# An antibody Fv against ribosome-binding factor A

The starting design is an antibody Fv that sits across a short loop and neighbouring helices of ribosome-binding factor A from Malacoplasma penetrans. All structures are computed, and each outcome reflects a prediction about the interface, not a measurement.

Target: MKHMSNVKIERYESIIKDLISHAITTLVYDDLIKQATVHYVTLSKDKSIAKVYISCYDKTIIDKILKKINGASGFFRTILAKNLNLRKAPAIVFLNDESIDKIDEINSLLEQIKGK

Starting design: VH: QVQLVQSGAEVKKPGASVKVSCKAFGYGAIKYAIHWVRQAPGQGLEWVGWISLKIPITRYAQKFQGRVTMTRDTSISTAYMELSRLRSDDTAVYYCARESDAVPEALVSWGQGTMVTVSS VL: DIQMTQSPSSVSASVGDRVTIACQASQYIDNNLNWYQQRPGKAPQLLIYKASRLHSGVPSRFSGSGSGTDFTLTINSLQPEDFATYYCQQNYFTTMTFGGGTKLEIK

The predicted pose of the binder on its target:
């Protein structure tokens, strides 16, 4: 029997992704933060922490983006508080989405092998 | 291209409240926040705050915190600004404004302005 | 709160003059600075965004420069239609602040 709380968590993760992506695009004017793209969100089982995985096109600035956007996490948490039907909004932590970097590493290794 | 149309002029006594409306027309009418900017006669521009038409979130300038309330009706793409406990120095033209897809960094679309006069 | 100090508050100039208007932020704002022109009885109009980018339809005699805390609007070879009030405006994160304005008057 599928656990009902897992389906509910995945629904919240999708809503959080959409809310944060919308805010970055239209409600935040900072040029550095606006270069972030939200890839996915993981929400803890107790809904206390939302991990928001981001990337950007220019990989040399991702650490600067992460520092700045995490410094602004309170604004994004307020958006969640107003838009989620939860007693307490999750704390937000923005993280580098390494999955794209790993795909690029694998493709580069494959090209090196084929080139020889 | 979005056009912004505001409600008509208001005359109020001190201590009353005023509610000004701003309707957005066009494609993407609810995409960007609606900003409110006021200008007292002979004075400069003063940002009051913004409301998102798409999601229920607002930001207010510190000066107006506790006296301003911004609301929306998404079904008619309309933002409202209500200012309470009016005093004579609230007499101003109140503009609504927003960004565009072409220039998302600045206020390019402005309403015609709504004159609010507070006098005893 | 980021405060914007604009100077001078007014300037008198003649057609053909070059005018420079300054704007200073109370903290670092990168290039998040816009300039607006307002003619009497009209809503403001965007001139320059991101400190130096000219908005579509604005004459090339207008230019903006600066970053960080110090910004400048320059009008080369003033025209009769340029006599107006000019405002700088920051939007560094989620709020906005306007400068006090500079009224440009005919001499």
């Amino acid at each position: 029997m599928k656990h009902m709380s897992n389906v509910k968590i995945e629904r919240y993760e999708s809503i959080i992704k959409d809310l944060i992506s919308h805010a970055i695009t239209t409600l935040v004017y900072d040029d550095l933060i606006k270069q972030a793209t939200v890839h996915y969100v993981t929400l803890s089982k107790d809904k206390s922490i939302a991990k928001v995985y981001i990337s950007c096109y220019d990989k040399t600035i991702i650490d600067k983006i992460l520092k700045k956007i995490n410094g602004a996490s309170g604004f994004f948490r307020t958006i969640l508080a107003k838009n989620l039907n939860l007693r307490k909004a999750p704390a937000i932590v923005f993280l580098n989405d390494e999955s794209i970097d790993k795909i690029d590493e694998i493709n580069s290794l494959l090209e090196q092998i084929k080139g020889k | 291209q979005v056009q912004l149309v505001q409600s008509g002029a208001e005359v109020k006594k001190p201590g009353a409240s005023v509610k000004v409306s701003c309707k957005a027309f066009g494609y993407g009418a609810i995409k960007y926040a609606i900003h409110w900017v006021r200008q007292a006669p002979g004075q400069g521009l003063e940002w009051v705050g913004w409301i998102s038409l798409k999601i229920p979130i607002t930001r207010y300038a510190q000066k107006f915190q506790g006296r301003v309330t911004m609301t929306r009706d998404t079904s008619i793409s309309t933002a409202y600004m209500e200012l309470s406990r009016l005093r004579s120095d609230d007499t101003a033209v109140y503009y609504c404004a927003r960004e565009s897809d072409a220039v998302p960094e600045a206020l390019v679309s402005w309403g015609q302005g709504t004159m609010v006069t507070v006098s005893s | 709160d980021i405060q914007m100090t604009q100077s001078p508050s007014s300037v008198s100039a003649s057609v053909g003059d070059r005018v420079t208007i300054a704007c200073q932020a109370s903290q670092y704002i990168d290039n998040n600075l816009n300039w607006y022109q307002q003619r009497p009885g009209k809503a403001p109009q965007l001139l320059i965004y991101k400190a130096s980018r000219l908005h579509s339809g604005v004459p090339s005699r207008f230019s903006g420069s600066g970053s960080g805390t110090d910004f400048t609007l320059t009008i080369n070879s003033l025209q009769p239609e340029d006599f107006a009030t000019y405002y700088c405006q920051q939007n560094y994160f989620t709020t906005m602040t306007f400068g006090g304005g500079t009224k440009l008057e005919i001499k």

Numbering is sequential along each chain. Target Tyr29, in the loop, hydrogen bonds to VH His35 and Glu99 and lies against VL Asn91 and Met96. CDR-H2 covers a helical surface that includes target His22, Leu27 and Ile79, while CDR-L3 meets target Val28, Ile33 and Phe75. Each trial alters the current lead, the best design so far, and is compared with it.

## CDR-L3 and the VH loops on the helical surface

Trial 1 changes VL threonine 94 to isoleucine, which is predicted to be severely damaging. Threonine rests against target Val28 and Phe75, and the variant has no reliable placement on the target. Although these neighbours are hydrophobic, the site may lack room for isoleucine or may need the hydroxyl.

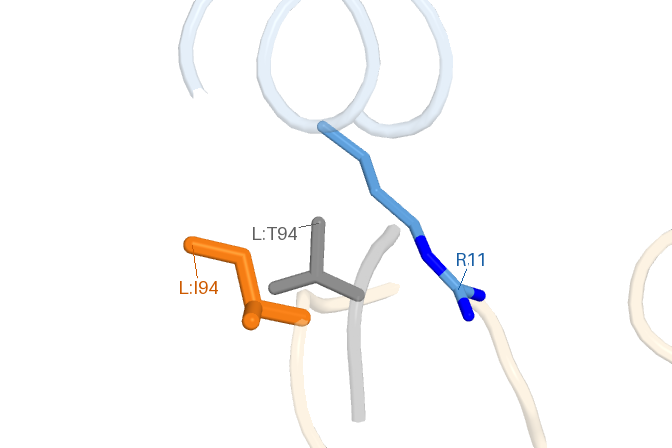
VL threonine 94 to isoleucine, with the old binder overlaid on the new pose, showing the old side chain in gray, the new in orange and target Arg11 in blue. Here and below, any dashes link polar atoms that lie close in one sampled model; a bond that most other predictions lack is treated as absent in the text.

Trial 2, VH isoleucine 55 to histidine, is expected to give a much weaker binder. Isoleucine nestles among target Leu19, His22 and Leu27, and with histidine the docking becomes uncertain. A polar ring probably suits the two leucines poorly.

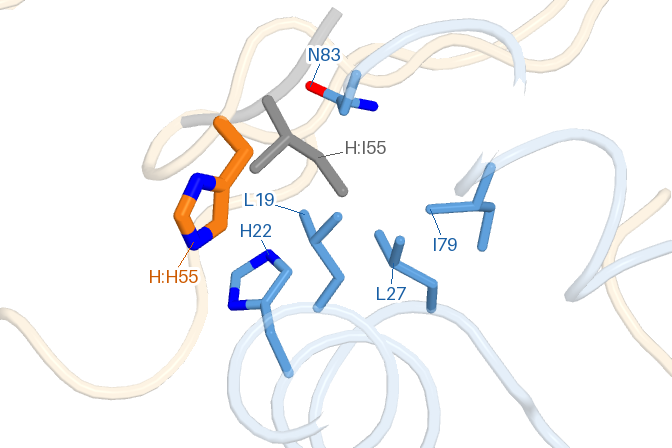
VH isoleucine 55 to histidine, with target Leu19, His22, Leu27, Ile79 and Asn83.

Trial 3 changes VH alanine 33 to proline and is predicted to be advantageous. Alanine only grazes target Leu27, whereas proline presses against it. The ring adds nonpolar surface and may also steady CDR-H1. This variant becomes the current lead.

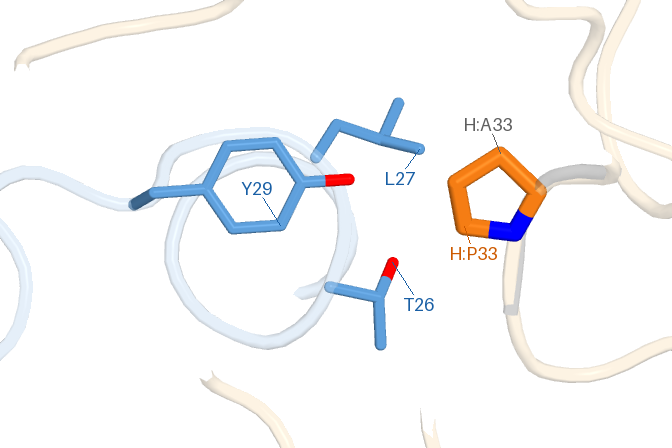
VH alanine 33 to proline, with target Thr26, Leu27 and Tyr29.

In trial 4, VL tyrosine 92 to serine is predicted to be highly damaging. Tyrosine lies along target Lys68 and hydrogen bonds to it, while the serine variant finds no convincing pose. This trial alone cannot separate the loss of that bond from the loss of bulk.

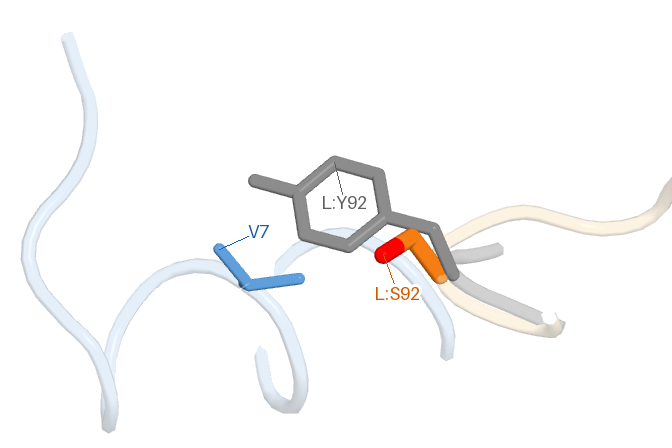
VL tyrosine 92 to serine, overlaid in the new pose, with target Val7.

Trial 5 combines VH proline 33 to glycine with VH isoleucine 55 to glutamate, and a far weaker binder is expected. Both original residues contact target Leu27, and no dependable complex emerges without them. Glycine may loosen its loop, and glutamate would bring charge to a hydrophobic patch, so either could be responsible.

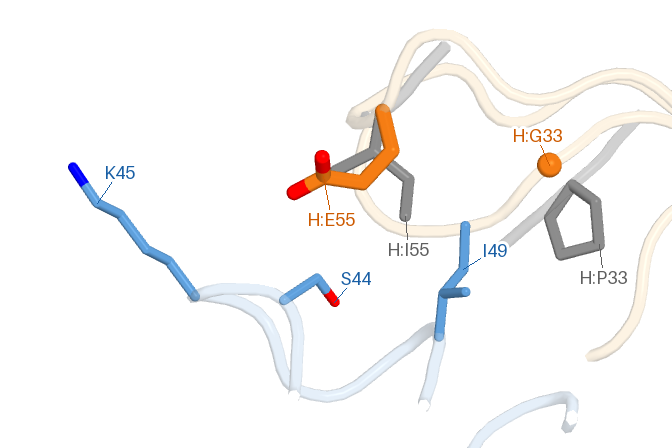
VH proline 33 to glycine and isoleucine 55 to glutamate, overlaid in the new pose, with target Ser44, Lys45 and Ile49.

## Around target Tyr29 and Lys68

Trial 6 changes VL asparagine 32 to valine and VL asparagine 91 to methionine, a pair predicted to be very damaging. VL Asn32 lightly brushes target Tyr29, Asp30 and Asp31, and VL Asn91 sits against Tyr29. The variant cannot be placed reliably. Lost polarity beside the aspartates and crowding of the tyrosine are both plausible causes.

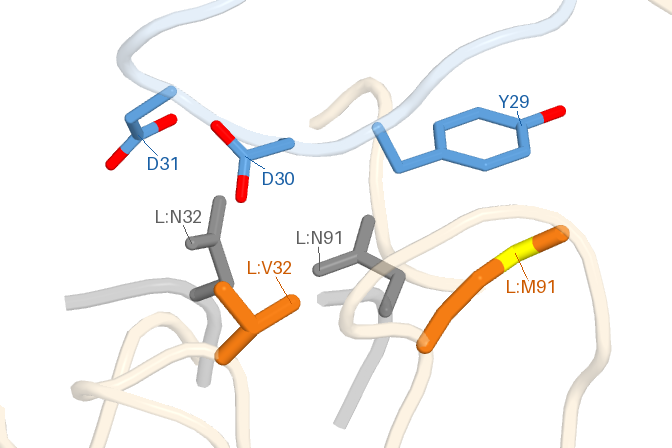
VL asparagine 32 to valine and asparagine 91 to methionine, with target Tyr29, Asp30 and Asp31.

Trial 7 pairs VL tyrosine 92 to lysine with VL threonine 94 to isoleucine and is expected to yield a much weaker binder. Contacts with target Lys68, Val28 and Phe75 give way to an uncertain pose. The new lysine might repel Lys68, but the isoleucine is enough to cause such a drop in trial 1.

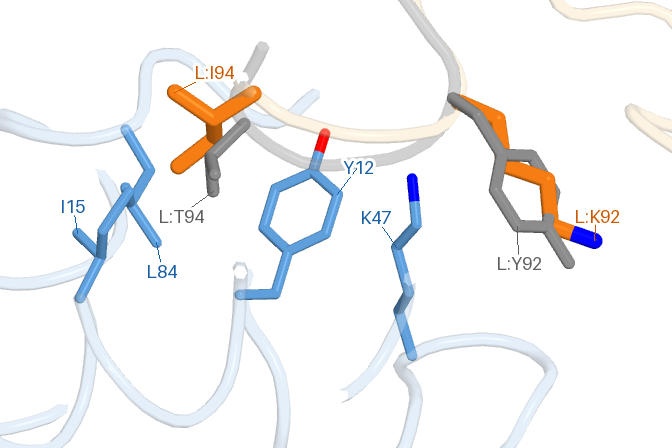
VL tyrosine 92 to lysine and threonine 94 to isoleucine, overlaid in the new pose, with target Tyr12, Ile15, Lys47 and Leu84.

In trial 8, VH proline 33 to alanine and VH glutamate 99 to proline are together predicted to be tolerated, with no real gain. Position 33 loosens its contact with target Leu27, and position 99 loses its hydrogen bond to target Tyr29. VH Ser52 settles against Leu27, perhaps compensating, but VH Glu105 and VL Asp30 approach like charges on the target. The contacts do not fully explain the even result, and the current lead stays.

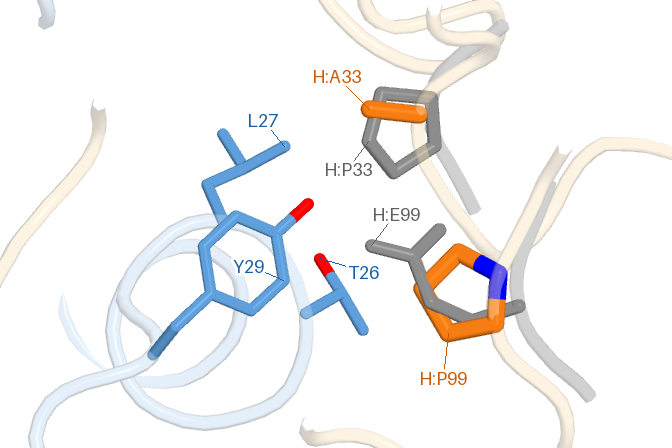
VH proline 33 to alanine and glutamate 99 to proline, with target Thr26, Leu27 and Tyr29.

Trial 9 changes VL tyrosine 92 to valine and is expected to give a stronger binder. The bond to target Lys68 disappears and valine makes no lasting target contact, so the contacts do not explain the gain. Given the serine result, some nonpolar bulk here may support the shape of CDR-L3. Valine is carried forward.

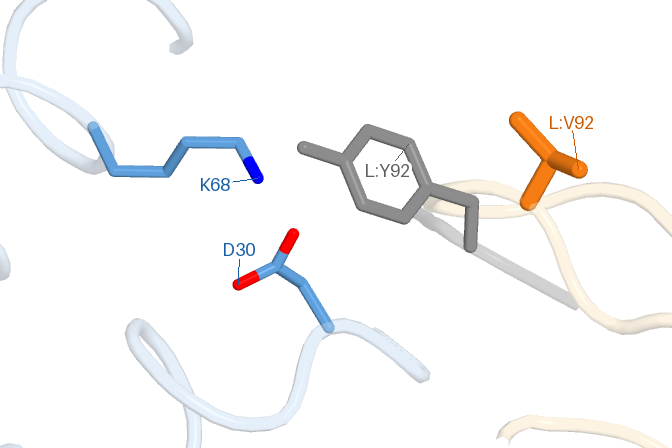
VL tyrosine 92 to valine, with target Asp30 and Lys68.

## Polar contacts on the helices and loop

Trial 10 brings together VH serine 52 to aspartate and VH glutamate 99 to proline, and the predicted effect is neutral. Serine only skims target His22 and Leu27 in the current lead, while aspartate lies against both and hydrogen bonds to the histidine. However, position 99 loses its bond to target Tyr29, and VH Lys31 leaves target Thr26. Gains and losses may cancel, and neither change is kept.

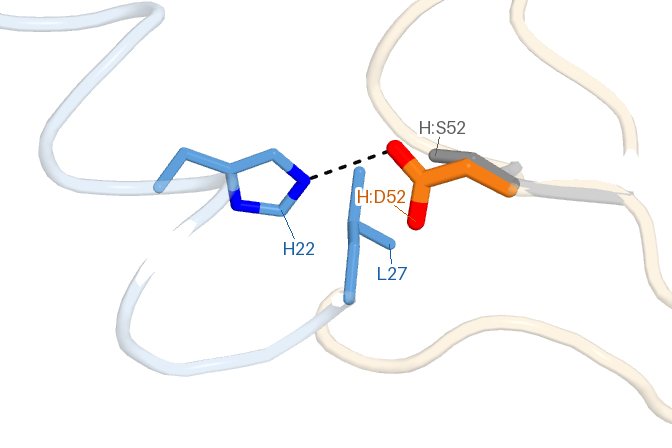
VH serine 52 to aspartate, with target His22 and Leu27.

Trial 11, VL lysine 50 to serine, is predicted to be severely damaging. Lysine forms a salt bridge with target Asp31, and without it the Fv has no well-defined placement. A short, neutral side chain probably cannot replace the positive charge facing this acidic stretch.

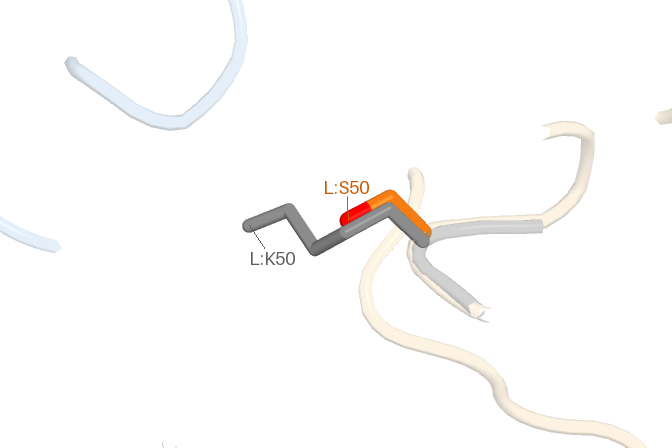
VL lysine 50 to serine, overlaid in the new pose.

Trial 12 changes VH proline 56 to aspartate and VL asparagine 91 to leucine, and the combination is predicted to be advantageous. Where proline rests on target Asn83, aspartate lies against target Lys82 and makes a backbone hydrogen bond with Asn83. Leucine keeps the contact with target Tyr29 and offers its ring a more hydrophobic surface. VH Ile57 also reaches target Phe75, and VH Glu105 meets Tyr29, though close to the like charge of target Asp31. Neither change can be credited alone, and both enter the current lead.

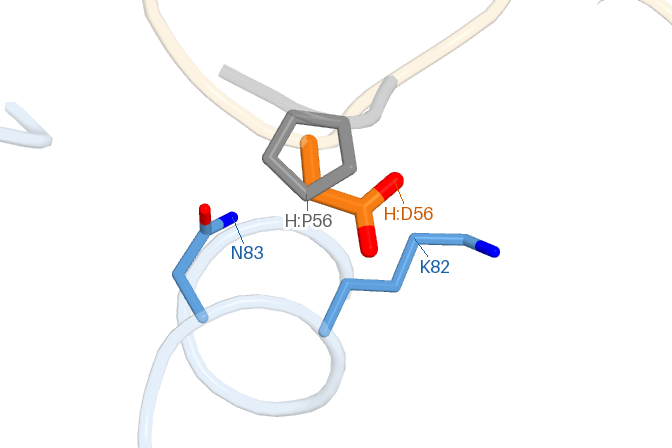
VH proline 56 to aspartate, with target Lys82 and Asn83.

In trial 13, VH lysine 31 to arginine is predicted to be tolerated, without benefit. Both long, positive side chains lean on target Thr26, apparently to similar effect. Lysine stays.

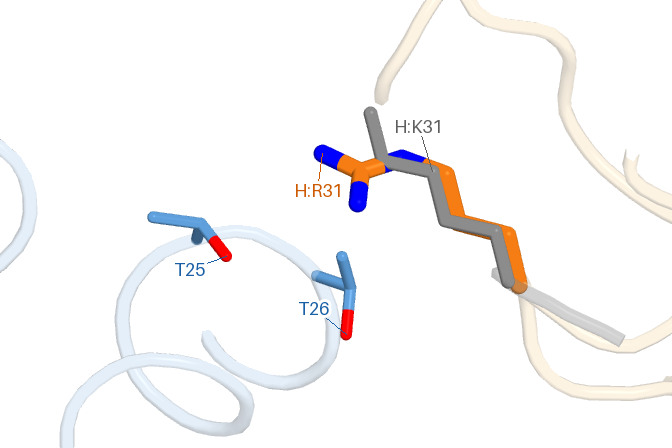
VH lysine 31 to arginine, with target Thr25 and Thr26.

Trial 14 changes VH arginine 59 to threonine, with binding expected to be about the same. The shorter residue gives up most of arginine's contact with target Phe75, perhaps cheaply because several other binder residues surround that ring. The change is not kept.

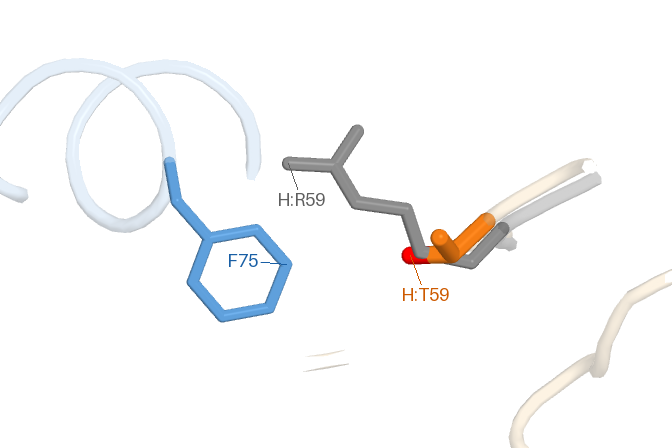
VH arginine 59 to threonine, with target Phe75.

## Along the target from Thr26 to Lys34

Trial 15 combines VH glutamate 105 to asparagine with VL leucine 91 to glycine, and a far weaker binder is expected. Both original residues flank target Tyr29, and the glutamate also forms a salt bridge with target Lys34. The variant has no trustworthy pose. Glycine could leave a gap beside the tyrosine, while asparagine removes the charge pairing.

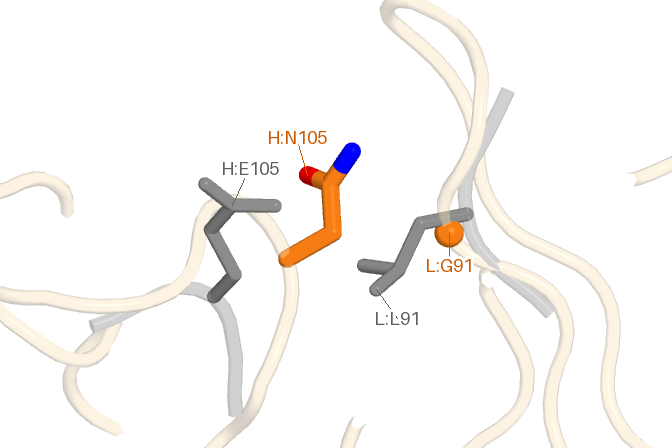
VH glutamate 105 to asparagine and VL leucine 91 to glycine, overlaid in the new pose.

Trial 16, VH lysine 31 to glutamine, is predicted to make little difference. Lysine's contact with target Thr26 fades to a light touch on Thr26 and His22, suggesting that neither the contact nor the charge matters much. The current lead is unchanged.

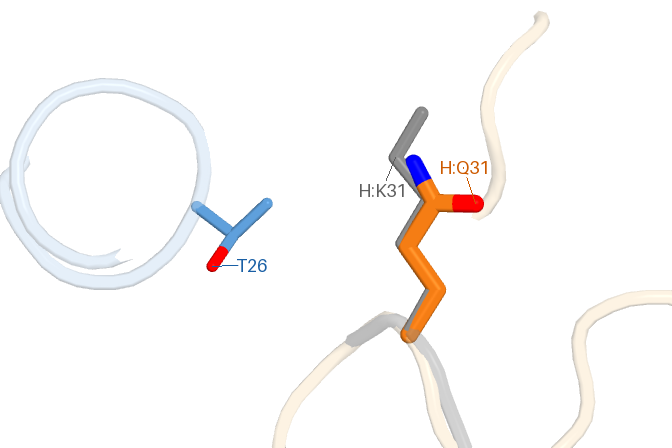
VH lysine 31 to glutamine, with target Thr26.

Trial 17 changes VH glutamate 99 to proline and VH glutamate 105 to asparagine, which is predicted to be tolerated but no improvement. Both new residues hardly reach target Tyr29, and the glutamates' hydrogen bond and salt bridge are gone. VL Asn32 also loses a bond to the Tyr29 backbone, and VH Ile57 leaves target Thr78. Relief of repulsion from target Asp31 may offset these losses. Neither change is kept, but the result points to VL Gly91 as the likelier problem in trial 15.

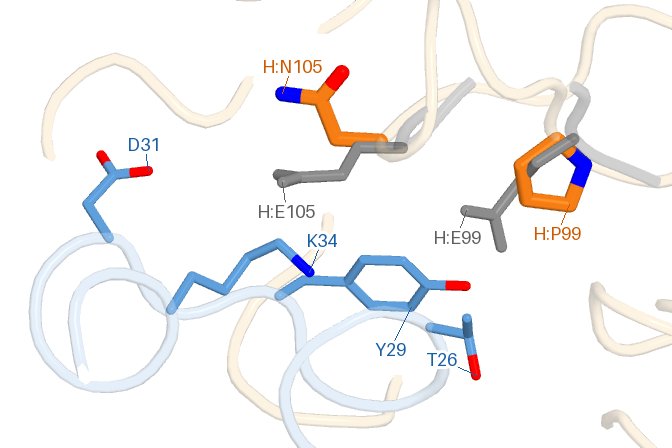
VH glutamate 99 to proline and glutamate 105 to asparagine, with target Thr26, Tyr29, Asp31 and Lys34.

## The whole interface

The best design comes from trial 12 and is expected to be a much stronger binder than the start. It carries VH Pro33 and Asp56 with VL Leu91 and Val92, and its interface is predicted with confidence.

Final design: VH: QVQLVQSGAEVKKPGASVKVSCKAFGYGAIKYPIHWVRQAPGQGLEWVGWISLKIDITRYAQKFQGRVTMTRDTSISTAYMELSRLRSDDTAVYYCARESDAVPEALVSWGQGTMVTVSS VL: DIQMTQSPSSVSASVGDRVTIACQASQYIDNNLNWYQQRPGKAPQLLIYKASRLHSGVPSRFSGSGSGTDFTLTINSLQPEDFATYYCQQLVFTTMTFGGGTKLEIK

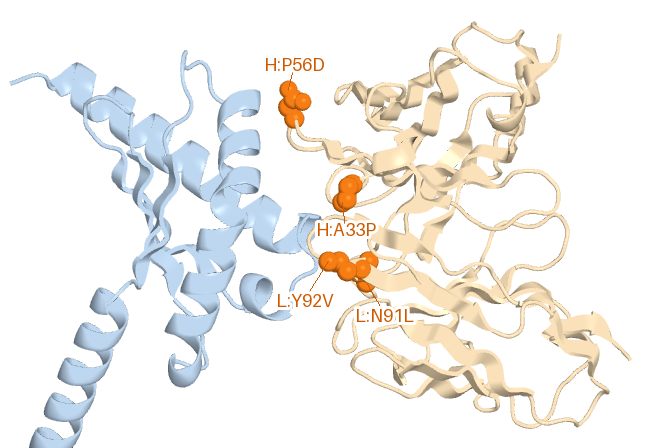
The final complex, with the target pale blue, the binder pale orange and side chains that differ from the start as orange spheres.

The predictions favor nonpolar cover for target Leu27 from VH Pro33 and Ile55, a positive charge at VL 50 facing target Asp31, and a compact threonine at VL 94. They also favor valine at VL 92, and VL Leu91 beside target Tyr29 together with VH Asp56 beside target Lys82. VH His35, VH Trp50 and VL Phe93 make central contacts but remain untested.

VH 31 and 59 accept other polar residues, and the glutamates at VH 99 and 105 appear replaceable. The predictions argue against histidine at VH 55, isoleucine at VL 94, serine at VL 50 or 92, and probably glycine at VL 91.